# Designing a minibinder against a probable glycine cleavage system H protein

Target: MGGQVIEVEVAGVRFLLRKDLRYTESDEWARLEDGVATVGITDFAQKELKDIVGVELPEKGRKVKKGEAVATVESIKATADIYAPLSGEIVDVNEKLLDQPELINDDPYGEGWIFKIKVEDPGEFESLLTPEQYVESVRKRKE

Starting binder: MRPVINPKTDEELEAFILLKIREGKEALAGVTGDSEEDVKEKRRLRMYIRAFEEGLAEVRERLRQ

Structure prediction before any mutation:
Amino acid sequence: MGGQVIEVEVAGVRFLLRKDLRYTESDEWARLEDGVATVGITDFAQKELKDIVGVELPEKGRKVKKGEAVATVESIKATADIYAPLSGEIVDVNEKLLDQPELINDDPYGEGWIFKIKVEDPGEFESLLTPEQYVESVRKRKE
Amino acid sequence: MRPVINPKTDEELEAFILLKIREGKEALAGVTGDSEEDVKEKRRLRMYIRAFEEGLAEVRERLRQ
Repeated sequence: MGGQVIEVEVAGVRFLLRKDLRYTESDEWARLEDGVATVGITDFAQKELKDIVGVELPEKGRKVKKGEAVATVESIKATADIYAPLSGEIVDVNEKLLDQPELINDDPYGEGWIFKIKVEDPGEFESLLTPEQYVESVRKRKE
Repeated sequence: MRPVINPKTDEELEAFILLKIREGKEALAGVTGDSEEDVKEKRRLRMYIRAFEEGLAEVRERLRQ
């Protein structure tokens, strides 16, 4: 059972958020469990990208810093870098996306997860955007 | 995420899609083995190319209008 889902509409785009997640201004989400953060892109981001047709995943064992480009998604509309929301080490990647990249479109907060980071500094997680702050971040970009 | 390539017009989108089809076809031609992993990679690349070919048809239809 996931956290409570919120539906919002900004500038004609309806998208979902989950209350148990934290977010970035570049449209990544993070869920922290036992020092490991699961990361993906938001429902807003996947709607803006349209059909996802490819993903480039990071190597396990790579050490990354918050804000570093660590993965790439390709859609029928754009190619985009995905940034690490937190500093740490890549400990897992979603290899299903190599065969089923559309999971990012279909289930962005569940099966569409992209990579996992063993978090170096839990304080960084507390600095990420709450769901309400993320909605404001989207609103500012669309105004 | 931040778009690295983000076409703003249908003309730009057509050019983007044509490039992706070419890159996909070149990658497919470069998979010369017959291992299980090679077979899976060829299938993935064919699906990738097909998705862009469908997008190309849609963009070209809009450009005719």

Every structure and binding effect here was predicted by a model, and none was measured in an experiment.

## The binder's helices

The first design made two swaps, F16R and M47R. F16, in the binder's first helix, had rested against the target's K77 and A78, while M47, in the second, had no lasting contact. What the pair did to predicted binding was strengthen it greatly, and this became the parent sequence, the best so far and the basis for further swaps.

R16 kept the old contacts, formed a salt bridge with the target's E74, and hydrogen-bonded to T79 and the backbone of S75, I76 and A78. R47 paired with the target's D99. Arginine suits both acids and exposed backbone carbonyls, though this design could not divide the credit.

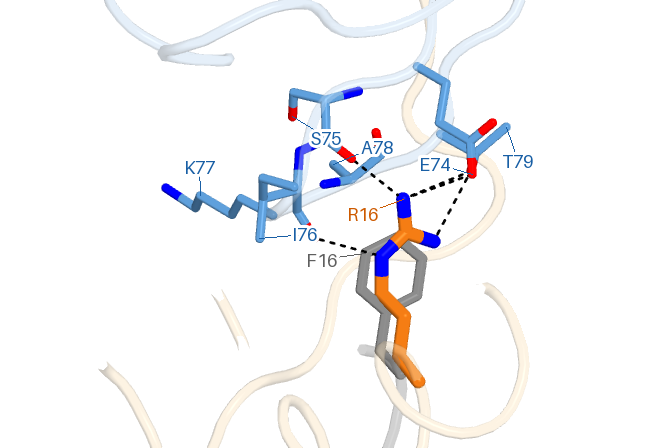
F16R beside target residues E74 to T79, with the old side chain gray, the new one orange and the target's residues blue. These views use one predicted model apiece and draw its polar contacts as dashes; only those that persist from model to model count as bonds in the text.

## The binder's N-terminal strand

Next came N6E, where the asparagine had only grazed the target's K77 and A78. All told, the variant was predicted to bind no differently, and the parent stayed. E6 settled against A78, a contact that apparently added little.

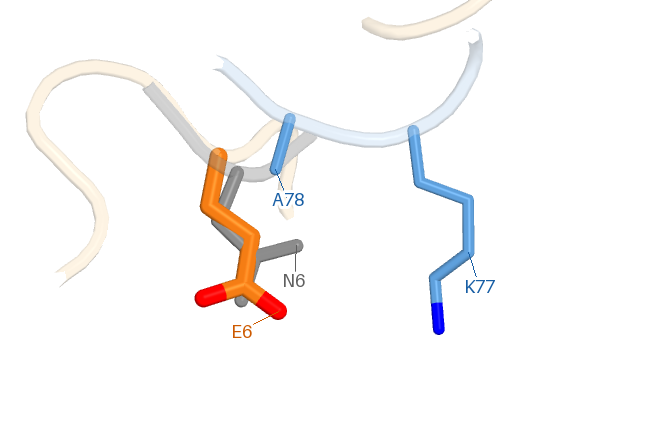
N6E beside the target's K77 and A78.

R2Y replaced an arginine that touched the target's Y83 and shared a backbone hydrogen bond with D81. The variant's modelled binding paralleled the parent's, so it was set aside. Y2 kept both contacts and added the target's S26, suggesting that the choice of side chain mattered little here.

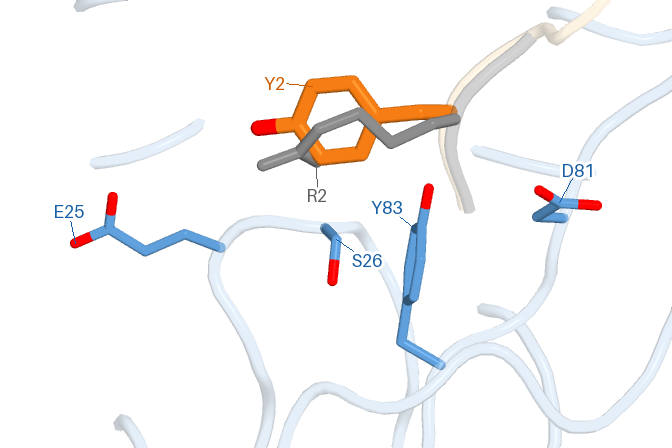
R2Y near the target's S26, D81 and Y83.

## Around the target's E74 and I76

G55L changed a second-helix glycine that just brushed the target's I76. What it did to predicted binding was weaken it sharply. The model could no longer place the binder reliably, perhaps because leucine was too large for the space.

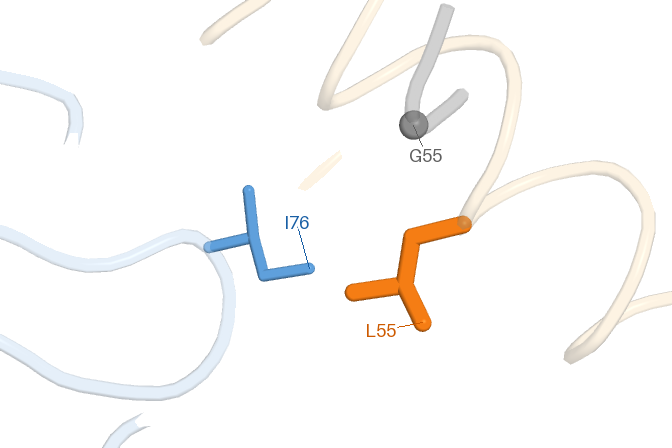
G55L beside the target's I76.

K20E reversed the charge of a first-helix lysine that had formed a salt bridge with the target's E74. All told, the variant was expected to bind more weakly. E20 put a negative charge beside E74, probably turning attraction into repulsion.

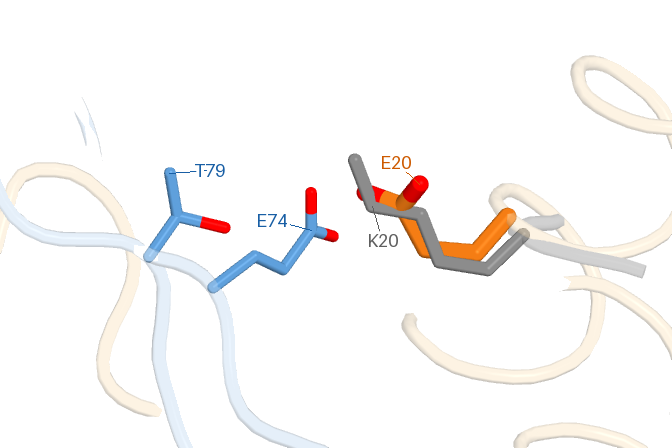
K20E with the target's E74 and T79.

F52Y added a hydroxyl to a ring lying against the target's V53, E74 and I76. The variant's predicted binding outperformed the parent's, and it took over as parent. Y52 kept that packing and hydrogen-bonded to E74 and the backbone of S75. Those bonds apparently outweighed the loss of the salt bridge between the binder's R16 and E74.

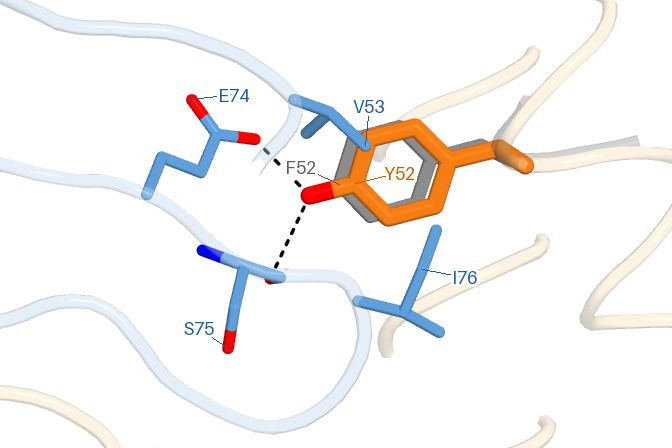
F52Y among the target's V53, E74, S75 and I76.

One helical turn away, Y48F removed a hydroxyl. The tyrosine had leaned on the target's V53 and E74 and hydrogen-bonded to the latter. What the swap did to computed binding was weaken it. F48 still touched both, and the binder's R16 regained its salt bridge, but E74 seemed to need a polar partner at position 48.

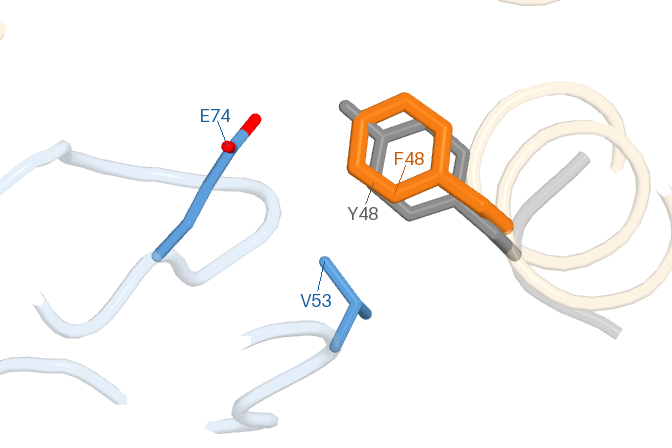
Y48F beside the target's V53 and E74.

## The strand and the neighbouring helices

One design combined R2H, N6L and Y52L. R2 had contacted the target's D81 and Y83, N6 had skimmed K77 and A78, and Y52 had bonded to E74 and S75 while covering V53 and I76. All told, the variant was predicted to bind far more weakly.

H2 kept the arginine's contacts and L6 met the target's K77, but L52 hardly reached V53 and I76 and made no hydrogen bonds. The binder's I5 also lost its backbone bond to the target's T79. Losing the tyrosine was a plausible cause, though no swap was isolated.

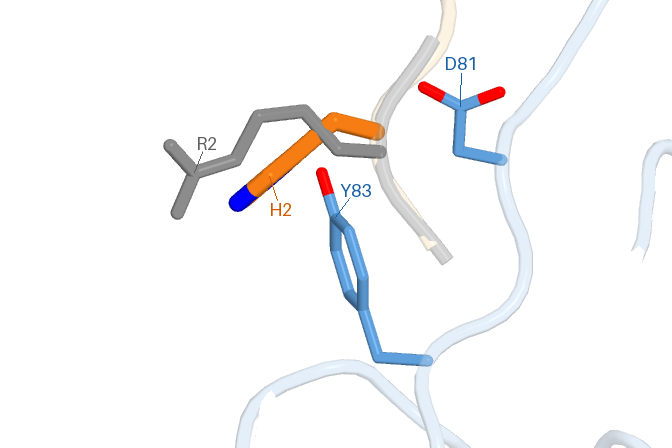
R2H beside the target's D81 and Y83.

P7A altered the loop after the binder's strand, where proline had made only glancing contact with the target's K77. The variant's modelled binding underperformed the parent's. A7 was similarly distant, and although N6 gained a backbone bond to K77, the binder's I5 and R16 lost theirs to the target's T79 and S75. The binder's E58 also neared the target's like-charged D51. In this setting, removing proline seemed to shift the fit unfavorably.

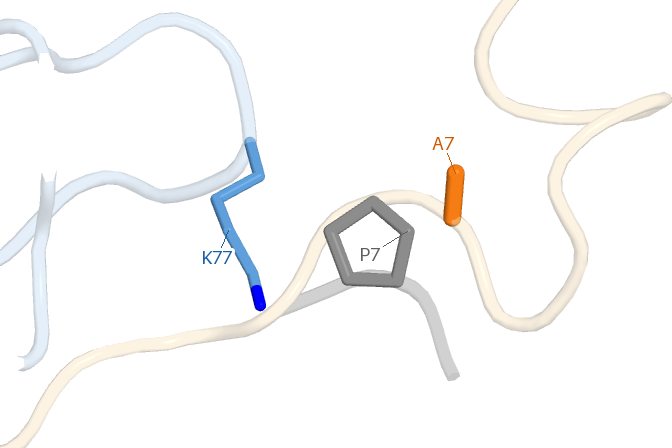
P7A beside the target's K77.

R16Q replaced the arginine that hydrogen-bonded along the target's S75 to T79 stretch. What it did to predicted binding was weaken it. Q16 held no steady contact, and the binder's R47 lost its salt bridge to the target's D99. Glutamine, shorter and uncharged, presumably could not span the same partners.

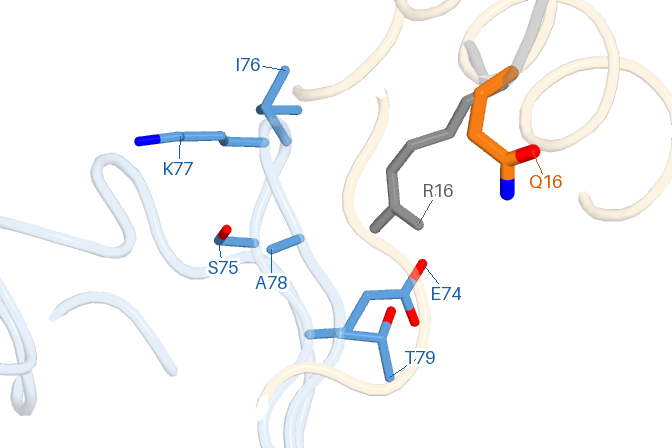
R16Q facing target residues E74 to T79.

P3V changed a strand proline at the fringe of the target's T79 and A80. All told, the variant was expected to bind no differently, and it was not kept. V3 also came near the target's L49 and A78, but all these contacts were faint, probably too faint to matter.

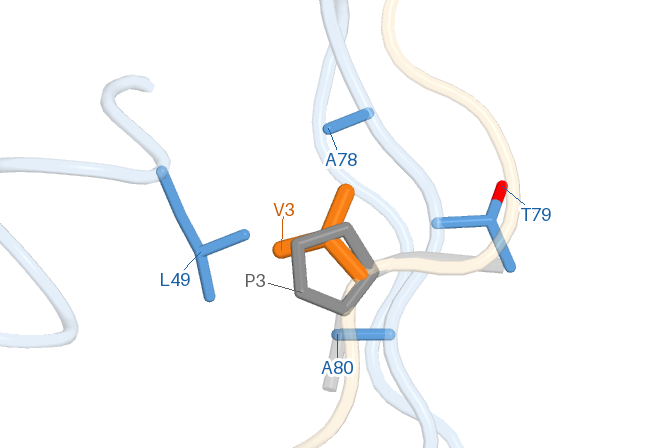
P3V near the target's L49, A78, T79 and A80.

## The second helix and the target's K77

Y52T replaced the ring that lay on the target's V53 and I76 and bonded to E74 and S75. The variant's predicted binding fell far below the parent's. No dependable bound arrangement emerged. Threonine has a hydroxyl too, but it probably lacked both the reach and the packing surface of tyrosine.

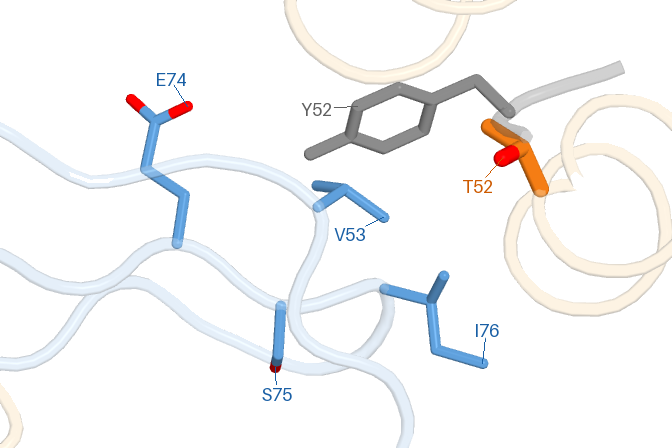
Y52T with the target's V53, E74, S75 and I76.

The next design brought together N6E, Y48R and G55A. N6 had grazed the target's K77 and A78, Y48 had touched V53 and bonded to E74, and G55 had brushed I76. What the trio did to modelled binding was strengthen it, making this the parent sequence.

E6 formed a salt bridge with the target's K77, and R48 formed one with E74 while still touching V53. A55 nestled against I76, apparently fitting where leucine had not. Elsewhere, the binder's R44 paired with the target's D99, while I5 lost its backbone bond to T79. N6E alone had been neutral earlier, and the gain could not be assigned to any one swap.

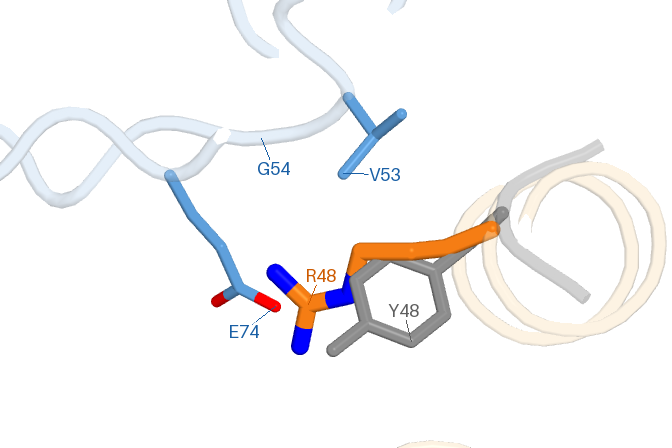
Y48R beside the target's V53, G54 and E74.

P7A was then tried on this parent, whose proline still scarcely met the target's K77. All told, the variant was predicted to bind more strongly, and it became the parent in turn.

A7 made a backbone hydrogen bond to K77, and the binder's I5 recovered its bond to the target's T79. Alanine has the backbone NH that proline lacks, but it had formed no such bond before. The swap's opposite outcomes suggested that the surrounding residues decided whether that NH could be used.

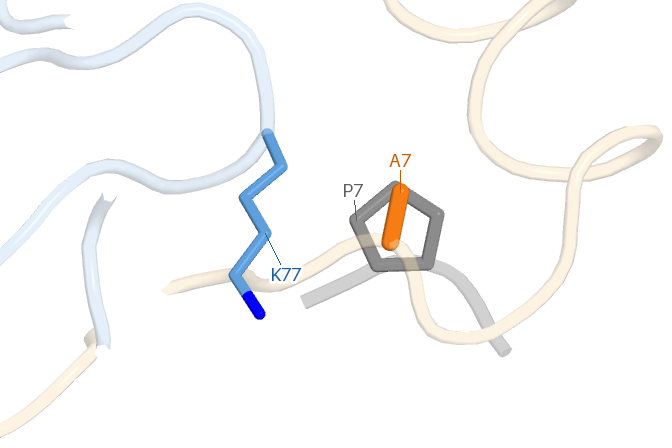
P7A in the updated parent, beside the target's K77.

## Along the target's V53 and T79

I5G, R48F and A51T were made together. I5 had shared a backbone bond with the target's T79, R48 had touched V53 and paired with E74, and A51 had lightly met V53 and I76. The variant's computed binding trailed the parent's by a wide margin.

T51 pressed against V53, but F48 lost the salt bridge, G5 lost its bond to T79, and the binder's R2 lost its bond to the target's D81. Flexible glycine may have loosened the strand, and phenylalanine again offered E74 no polar partner, but their shares could not be separated.

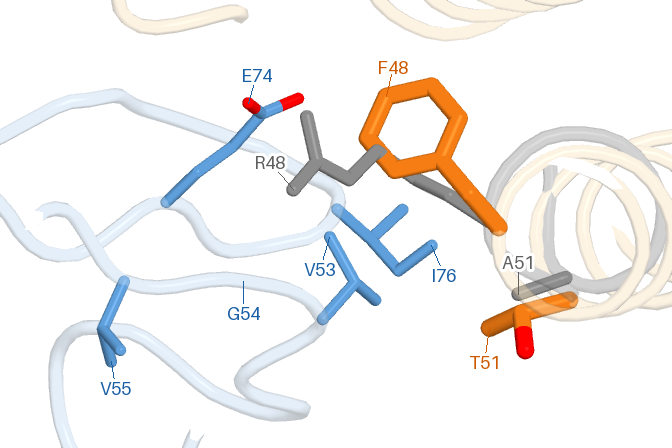
R48F and A51T near the target's V53, E74 and I76.

I5F enlarged the residue whose backbone bonded to the target's T79. What it did to predicted binding was leave it essentially as it was, so isoleucine stayed. F5 kept the bond, suggesting that the main chain did the work here.

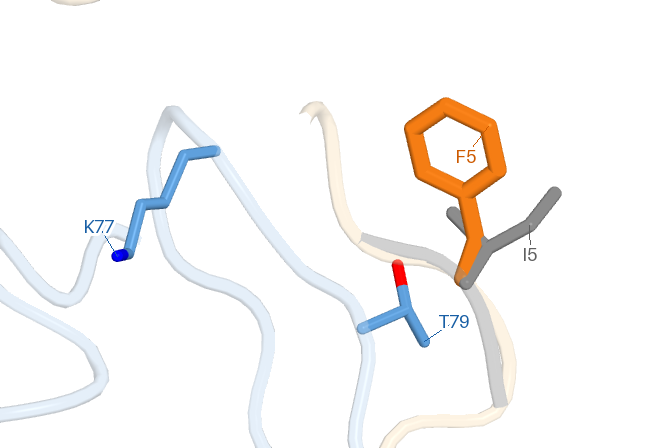
I5F near the target's K77 and T79.

P3A returned to the proline that skirted the target's T79 and A80. All told, the variant was expected to bind no differently, and proline remained. A3 was just as peripheral, which likely explained the tolerance.

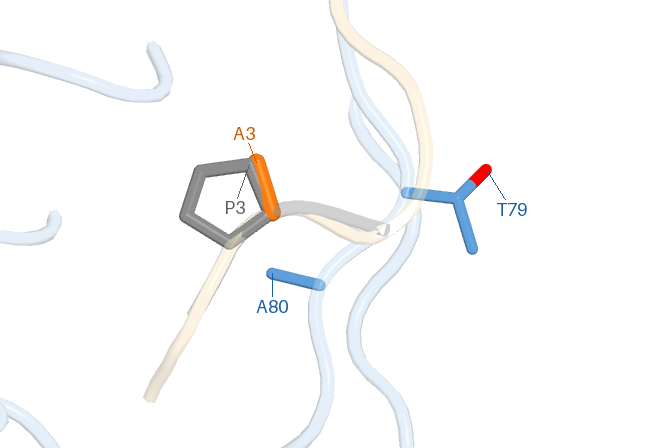
P3A beside the target's T79 and A80.

R2V shortened the residue that touched the target's Y83 and bonded to the backbone of D81. The variant's modelled binding paralleled the parent's, and it was not adopted. V2 had no lasting contact, while the binder's M1 traded a hydrogen bond with the target's E28 for one with D27. Position 2's contacts appeared dispensable in this setting.

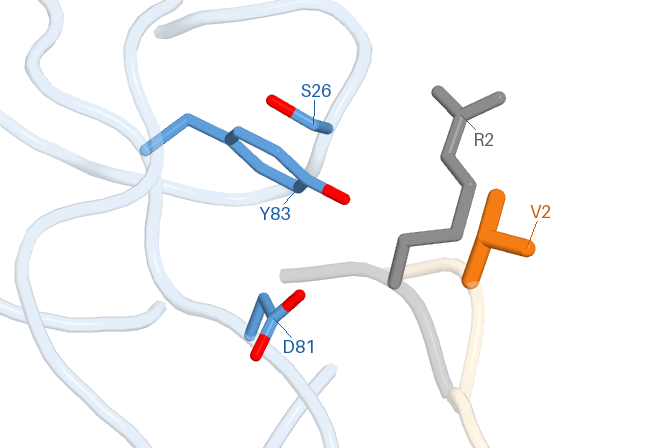
R2V near the target's S26, D81 and Y83.

## What this target wants

The best design carried N6E, P7A, F16R, M47R, Y48R, F52Y and G55A. It had a confidently modelled interface and was predicted to bind far better than the starting binder.

Final binder: MRPVIEAKTDEELEARILLKIREGKEALAGVTGDSEEDVKEKRRLRRRIRAYEEALAEVRERLRQ

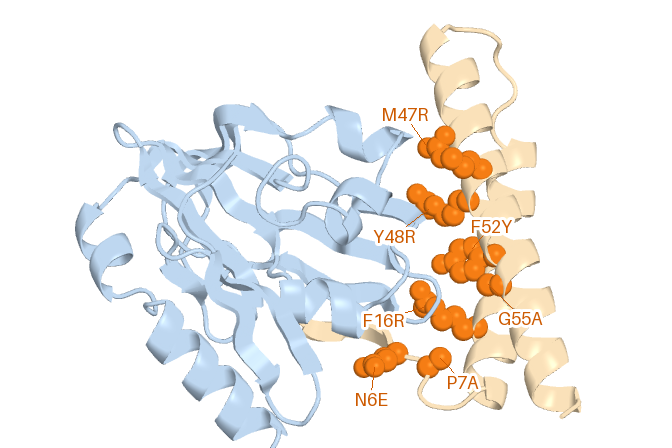
The final complex, with the target pale blue, the binder pale orange and the side chains changed from the start as orange spheres.

The predictions favored surrounding the target's E74 with positive charges and hydrogen-bond donors: lysine at binder position 20, arginine or tyrosine at 48, and tyrosine at 52, whose ring also covered V53 and I76. They favored arginine at 16 for the target's S75 to T79 stretch, and a small residue at 55 beside I76. The binder's R44 and R47 engaged the target's D99, and its M1 lay among I41, A45, L49, A80 and I82, though none was tested alone.

The binder's strand held on largely through its backbone, tolerating single swaps at 2, 3 and 5. Alanine at 7 helped only in the parent carrying E6, R48 and A55. The predictions argued against an acid at 20, glutamine at 16, phenylalanine at 48, a short side chain at 52 and a bulky one at 55.